The target was a bacterial YD repeat-containing protein.

Target sequence: MHDDKTAQGWPLPHPDNRLEDDVLRLRQAVQDVDQALTAARQLIDTKASSQGVQDAMDIVARRIEQLETATQALSTGKVASVNGVAGVNVKLNPEHIALGPANGATSESFGYDAQGRISSITRSVNGFSATTAVSYDGAGRVSQQQTSYRGRVRTETYAYDAATGRVSGVNATEVQG

Starting binder: GIPALQAKAKSEFAELEDIYAELMRVLEENGGDEDHPDFLAVYRQAADKIYLIIDIFEEIIALNPGILEYLNQ

Co-folded model of the target and the binder:
Amino acid sequence: MHDDKTAQGWPLPHPDNRLEDDVLRLRQAVQDVDQALTAARQLIDTKASSQGVQDAMDIVARRIEQLETATQALSTGKVASVNGVAGVNVKLNPEHIALGPANGATSESFGYDAQGRISSITRSVNGFSATTAVSYDGAGRVSQQQTSYRGRVRTETYAYDAATGRVSGVNATEVQG
Amino acid sequence: GIPALQAKAKSEFAELEDIYAELMRVLEENGGDEDHPDFLAVYRQAADKIYLIIDIFEEIIALNPGILEYLNQ
């Protein structure tokens, strides 16, 4: 691993690290700023001249303008809030993502098996189709639901209390399909 | 923070513009003599101000190194 730095000690990314294209651009940007600041100091440290001051002022003015542009770009690119929740450390709750009932289906349609039982459910969710297949056990109870949505597959397996016959739990797995 | 430092850099640069105007006035009054003591006194003010602005810029970069990526856009 390479730990390149400017003369002022600012870190330089290295081409052998990951994110190669971004590393090369950042490396050049840091070197360009370091060179410009060094040039401005050298102009002032040489023999006093009005031209030297003007040249140093031009360098500094350019960097002030670039700084304003960069600060605006960073502010525009920063997430200011997530669904109206702001702060240094934003905690995401289920209502902050488009997976809850409030962001859920705008329509549902049902398919039936030969016994007249619901065997499929198709929902429109955020403009995409969510399709659920419903499976039954030998006692006619729901044993599994498998939902496909935007390349993810969620499988819900139902457990029943042997004494009461009531649903006692649902175990779920989710994978990228 | 960074907004305050940016405002300071701009304010200091406005002062530097005034110092430069004085530098040029002094230069003309003394026949273009850049070794004249009056010129050198104002030159020192300009130089000190330029160093101050450079120091402010470096402080902003130290606070947010990612800003360097945008400086060359």
């Amino acid at each position: 691993m390479h730990d390149d730095k400017t003369a002022q000690g600012w870190p330089l990314p290295h081409p052998d690290n990951r994110l190669e294209d971004d590393v090369l651009r950042l490396r050049q940007a840091v070197q360009d700023v370091d060179q410009a600041l060094t040039a401005a100091r050298q102009l002032i440290d040489t023999k006093a001249s009005s031209q030297g001051v003007q040249d140093a002022m031009d360098i500094v003015a350019r960097r002030i303008e670039q700084l304003e542009t960069a600060t605006q770009a960073l502010s525009t690119g920063k997430v200011a809030s997530v669904n109206g929740v702001a702060g240094v450390n934003v905690k995401l709750n289920p209502e902050h993502i488009a997976l809850g009932p409030a962001n859920g289906a705008t329509s549902e349609s049902f398919g039936y098996d030969a016994q007249g039982r619901i065997s499929s459910i198709t929902r429109s969710v955020n403009g995409f189709s969510a399709t659920t297949a419903v499976s039954y056990d030998g006692a006619g109870r729901v044993s599994q639901q498998q939902t496909s949505y935007r390349g993810r597959v969620r499988t819900e397996t139902y457990a029943y209390d042997a004494a009461t016959g009531r649903v006692s739990g649902v175990n779920a797995t989710e994978v990228q399909g | 923070g960074i907004p305050a430092l940016q405002a300071k850099a701009k304010s200091e640069f406005a002062e530097l513009e005034d110092i430069y105007a004085e530098l040029m006035r002094v230069l003309e009054e003394n026949g273009g003599d850049e070794d004249h003591p009056d010129f050198l006194a104002v030159y020192r003010q300009a130089a000190d101000k330029i160093y101050l602005i450079i120091d402010i810029f470096e402080e902003i970069i130290a606070l947010n190194p990612g800003i360097l990526e945008y400086l060359n856009q």

All structures and changes in binding described here were computed, not measured in the lab.

The first round applied F13L, L40K and Y43N to the starting binder, and predicted binding was weaker. Binder L13 lost the ring's packing against target M57 and V60, while N43 gave up a hydrogen bond to the target's I44 backbone and only grazed its A48 and V53. Binder position 40 had hardly made contact, so the lost rings were the likelier cause. The starting binder remained the template, the best design so far.

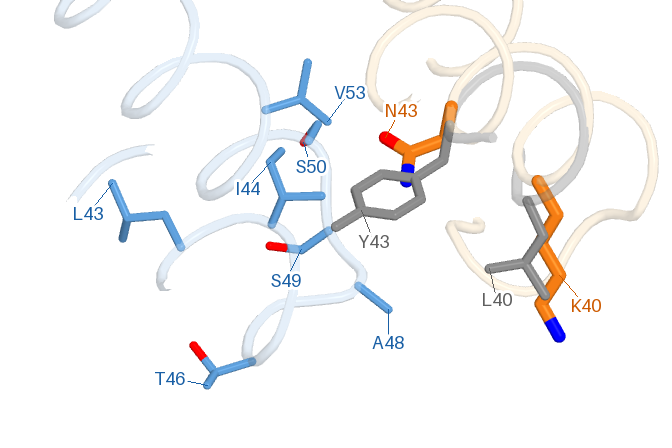
Y43N and L40K near target I44, A48 and V53, with old side chains gray, new ones orange and target residues blue. Each close-up shows one of several predicted models, with close polar atoms joined by dashes; some don't hold up in repeat predictions, and the text doesn't count them.

E34D, F39L and N72R also weakened predicted binding. Binder D34 kept the hydrogen bonds to target S50, and R72 reached the target's D32 backbone. Binder L39, however, lost the ring's hold on target A48, S49 and S50, suggesting that leucine could not cover this loop and the start of the next helix.

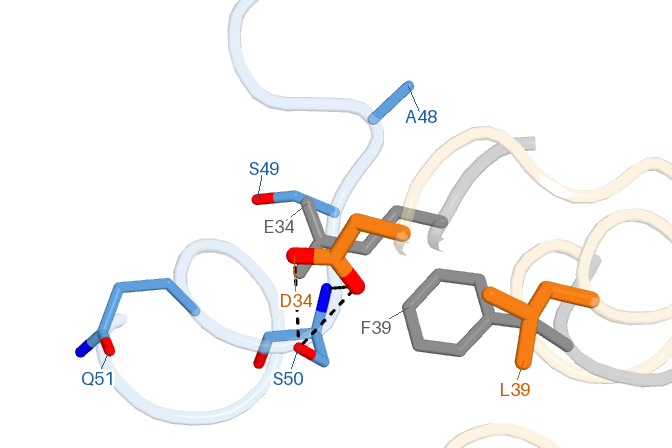
E34D and F39L beside target A48, S49 and S50.

With E17M, F39L and E69K, predicted binding was far weaker. Binder E17 had only brushed target M57, and E69 had sat near the like charge of target D22. The variant could not be placed reliably, so the contacts did not explain the size of the drop.

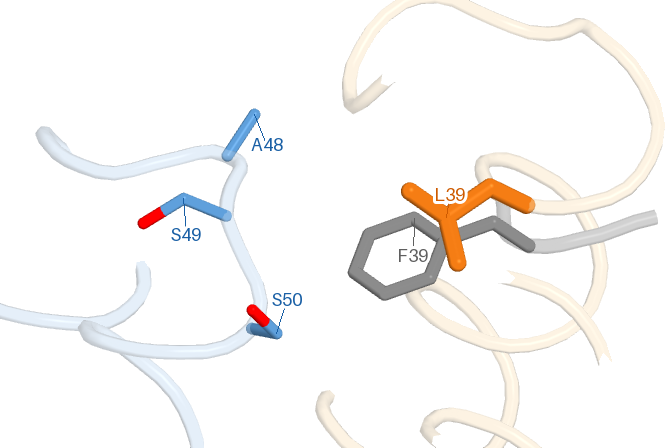
F39L with target A48, S49 and S50.

Round four, L16M, I50S and L71N, gave weaker predicted binding. In the template, L16 had touched target M57, I50 target I44 and A56, and L71 target Q66. The new arrangement was uncertain, but polar replacements plausibly cost hydrophobic packing.

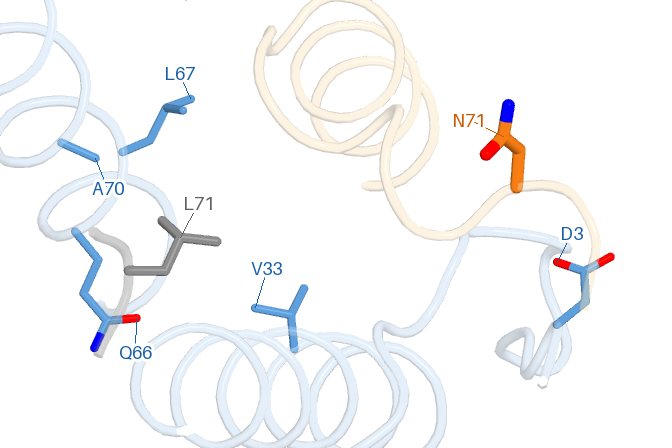
L71N near target Q66, L67 and A70, with the variant laid onto the template's pose.

Y43F, Y51R and I53V, all in the binder's second helix, strengthened predicted binding and were carried forward as the new template. Binder R51 still lay against target I44 and replaced a hydrogen bond to target D45 with a salt bridge, a possible source of the gain. Binder F43 traded its backbone hydrogen bond for packing on target I44, and binder V53 kept contact with target V60.

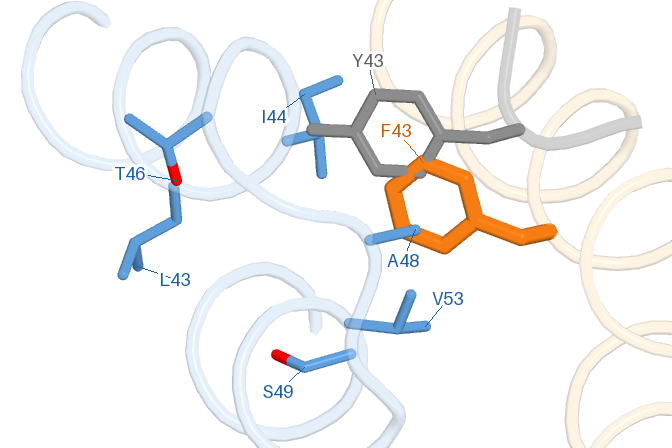
Y43F among target I44, A48 and V53.

Predicted binding became much weaker after K10Q, Y20F and E34K, and no dependable complex emerged. Binder K10 had formed a salt bridge with target E68, Y20 had covered target V53, Q54 and M57, and E34 had hydrogen-bonded to target S50. Backbone amides at the start of a helix suit a carboxylate, so lysine may have been a poor match there.

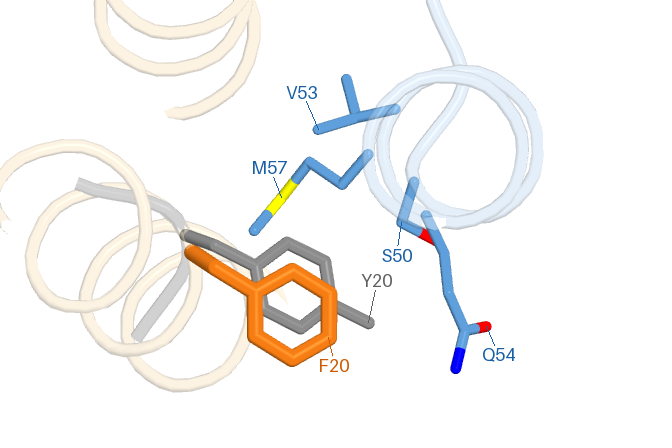
Y20F near target V53, Q54 and M57, superimposed on the template's pose.

Round seven combined E17R, E34D and R51K, leaving predicted binding weaker. Binder K51 preserved the salt bridge to target D45, and position 17 still only skimmed target M57. This time binder D34 paired with target K47 and abandoned target S49 and S50. That may have mattered, although aspartate had kept those contacts in round two.

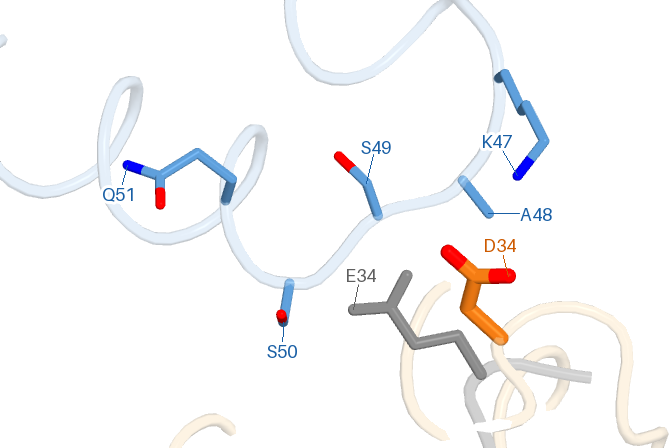
E34D beside target K47, S49 and S50.

F43T, R51I and Q73F made predicted binding far weaker. The edits removed the ring that had rested on target I44, A48 and V53 and the charge paired with target D45, whereas binder Q73 had lacked a stable partner. Without a trustworthy placement, the first two edits were only suspects.

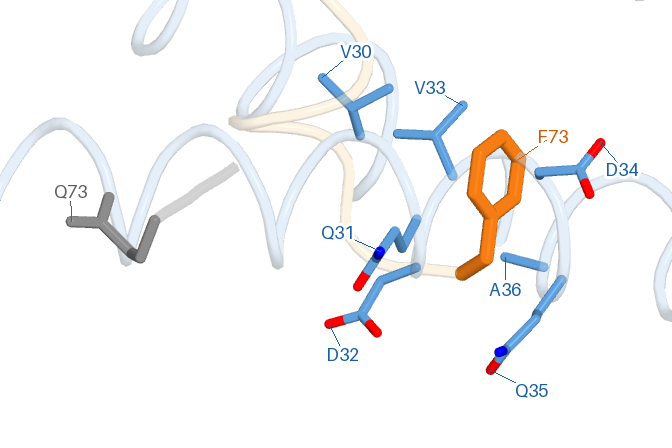
Q73F near target V30, V33 and D34, overlaid on the template's pose.

L16S, F43Y and L68A produced stronger predicted binding, and all three entered the template. Binder Y43 regained its hydrogen bond to the target's I44 backbone while keeping its packing, and A68 touched target A29 as well as V30. Binder S16 nearly let go of target M57, which binder E17 now contacted. No single edit could be credited.

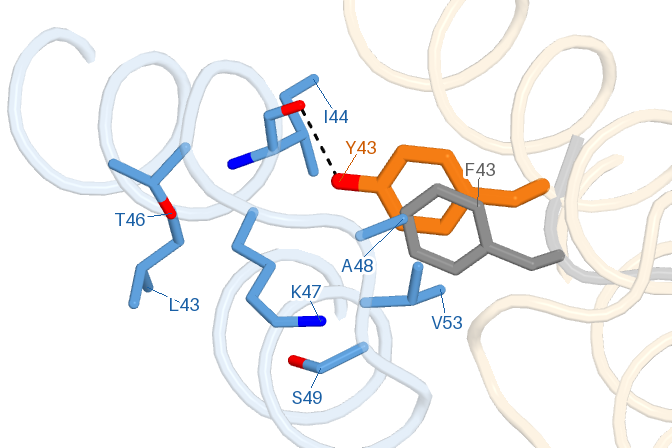
F43Y with target I44, A48 and V53.

In round ten, K10R, S16L and F39S weakened predicted binding. Binder R10 retained the salt bridge to target E68, and L16 recovered contact with target M57. Binder S39, like leucine earlier, failed to hold target A48, S49 and S50, again implicating the missing ring, though binder D35 also lost its salt bridge to target K47.

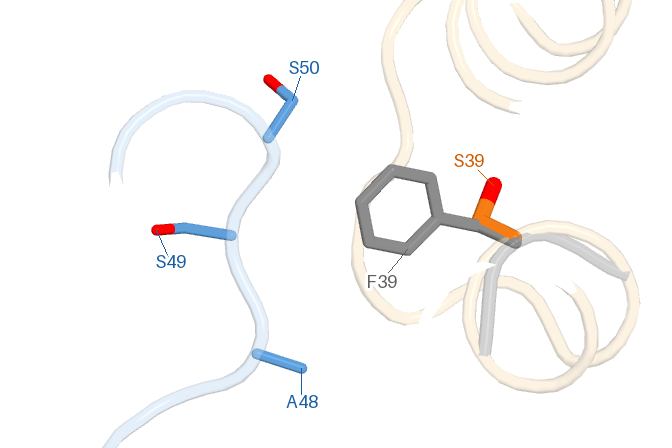
F39S opposite target A48, S49 and S50.

D35N, Y43F and I50V left predicted binding essentially unchanged, and the template stood. Binder N35 dropped the salt bridge to target K47, and F43 lost its hydrogen bond but touched target S49. Binder V50 kept target I44 while losing target A56 and M57. The salt bridge and the tyrosine hydroxyl therefore seemed dispensable, at least in this combination.

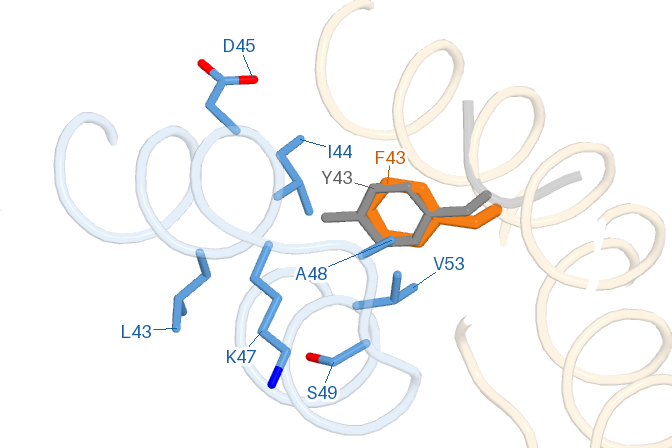
Y43F beside target I44, A48, S49 and V53.

After Q6N, D55Q and F57L, predicted binding was stronger, and this design became the template. Binder L57 added target L37 to its contacts with target R63, I64 and L67, while binder V53 also reached target I64, perhaps reflecting a closer fit between helices. Binder N6 kept the hydrogen bond to target T71. The gain came even though position 55 lost its salt bridge to target R41.

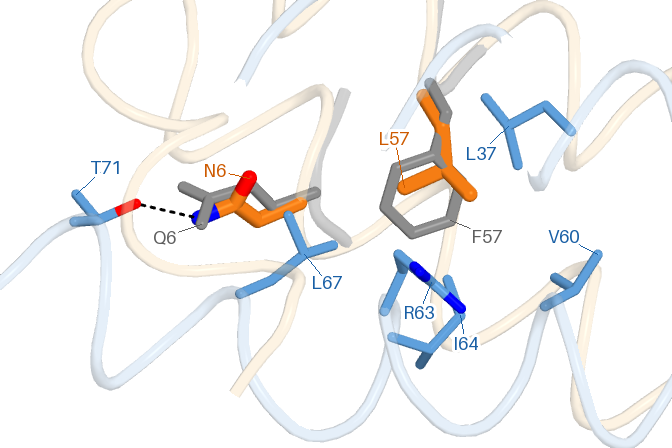
F57L and Q6N with target L37, I64, L67 and T71.

L23G, I60W and A68F led to far weaker predicted binding. Binder G23 lost the packing on target S50 and V53, and glycine also tends to destabilize helices. Binder W60 hydrogen-bonded to target T71 as binder N6 lost that bond, and F68 exchanged target A29 for L26. Both the gap and the added bulk may have disturbed the fit.

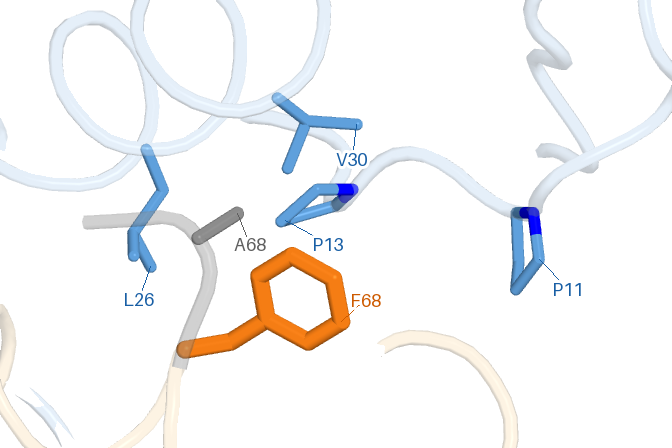
A68F near target L26 and V30, with the old binder laid onto the new pose.

Round fourteen tried K10I, E34L and I50W, and predicted binding was again much weaker. The first two edits removed the polar partners of target E68 and S50. Tryptophan may have been too large for isoleucine's place among target I44, A56 and M57, but the complex was too uncertain to tell.

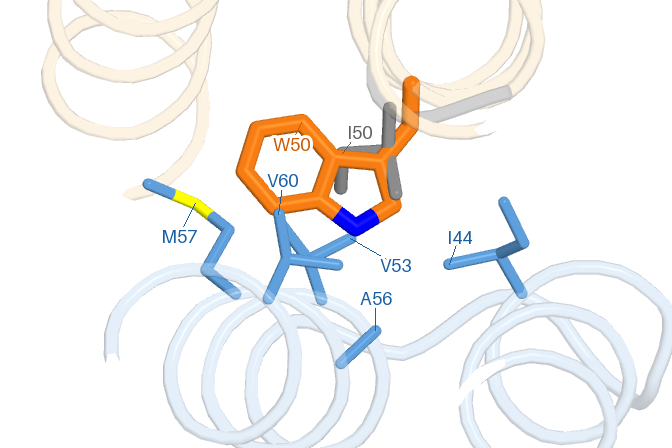
I50W among target I44, A56 and M57, placed on the template's pose.

R51Y, I54E and Y70I greatly weakened predicted binding. Binder Y51 lost the salt bridge to target D45, and I70 lost target A73. Binder I54 had nestled against target L37, A40, R41 and V60, but glutamate kept only the last. A charge probably suited this largely hydrophobic patch poorly, despite the nearby arginine.

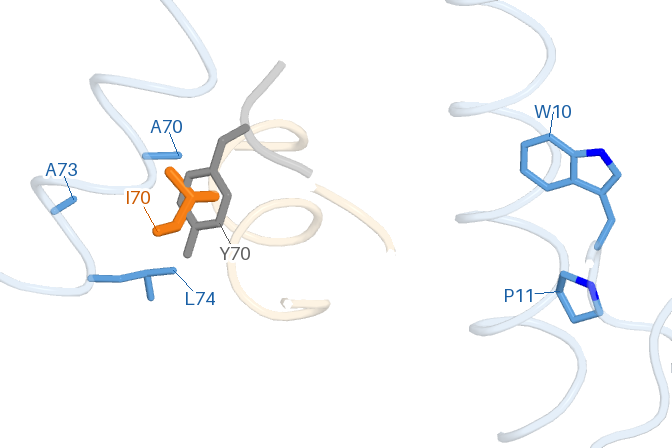
Y70I beside target A70, A73 and L74.

With N6Q, L57N and A68L, predicted binding was weaker. Binder Q6 still hydrogen-bonded to target T71, but polar N57 retained only target L67. Binder L68 had no lasting contact, and its neighbour E69 lost a salt bridge to target R25. Poorer packing at position 57 and a shifted third helix were both plausible causes.

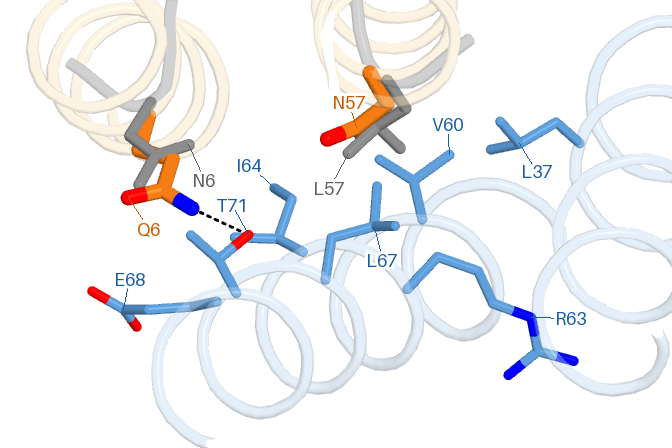
L57N and N6Q near target L37, I64, L67 and T71.

The best design overall came from round twelve, with predicted binding far stronger than at the start. It carried Q6N, L16S, Y51R, I53V, D55Q, F57L and L68A, position 43 having returned to tyrosine.

Final binder: GIPALNAKAKSEFAESEDIYAELMRVLEENGGDEDHPDFLAVYRQAADKIRLVIQILEEIIALNPGIAEYLNQ

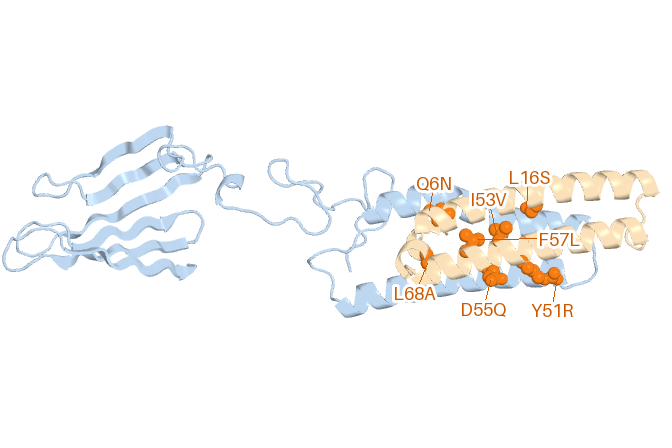
The final complex, with the target pale blue, the binder pale orange and side chains differing from the start as orange spheres.

Because edits always came in groups, the preferences at each position were inferences. The predictions favored a hydrophobic binder face along the target's helices, built from F13, Y20, L23, I50, I54 and L57. Medium aliphatic side chains suited binder positions 50, 54 and 57, and small alanine suited 68. Near target A48, the predictions favored phenylalanine at binder position 39 and either tyrosine or phenylalanine at 43.

Around this core, they favored binder E34 for target S50, R51 for target D45, a positive charge at position 10 for target E68, and an amide at 6 for target T71. Salt bridges from binder positions 35 and 55 appeared optional. The changes to avoid, by these predictions, were removing the rings at 39 and 43, making the core polar or charged, introducing glycine at 23, and crowding 50, 60 or 68 with large aromatic side chains.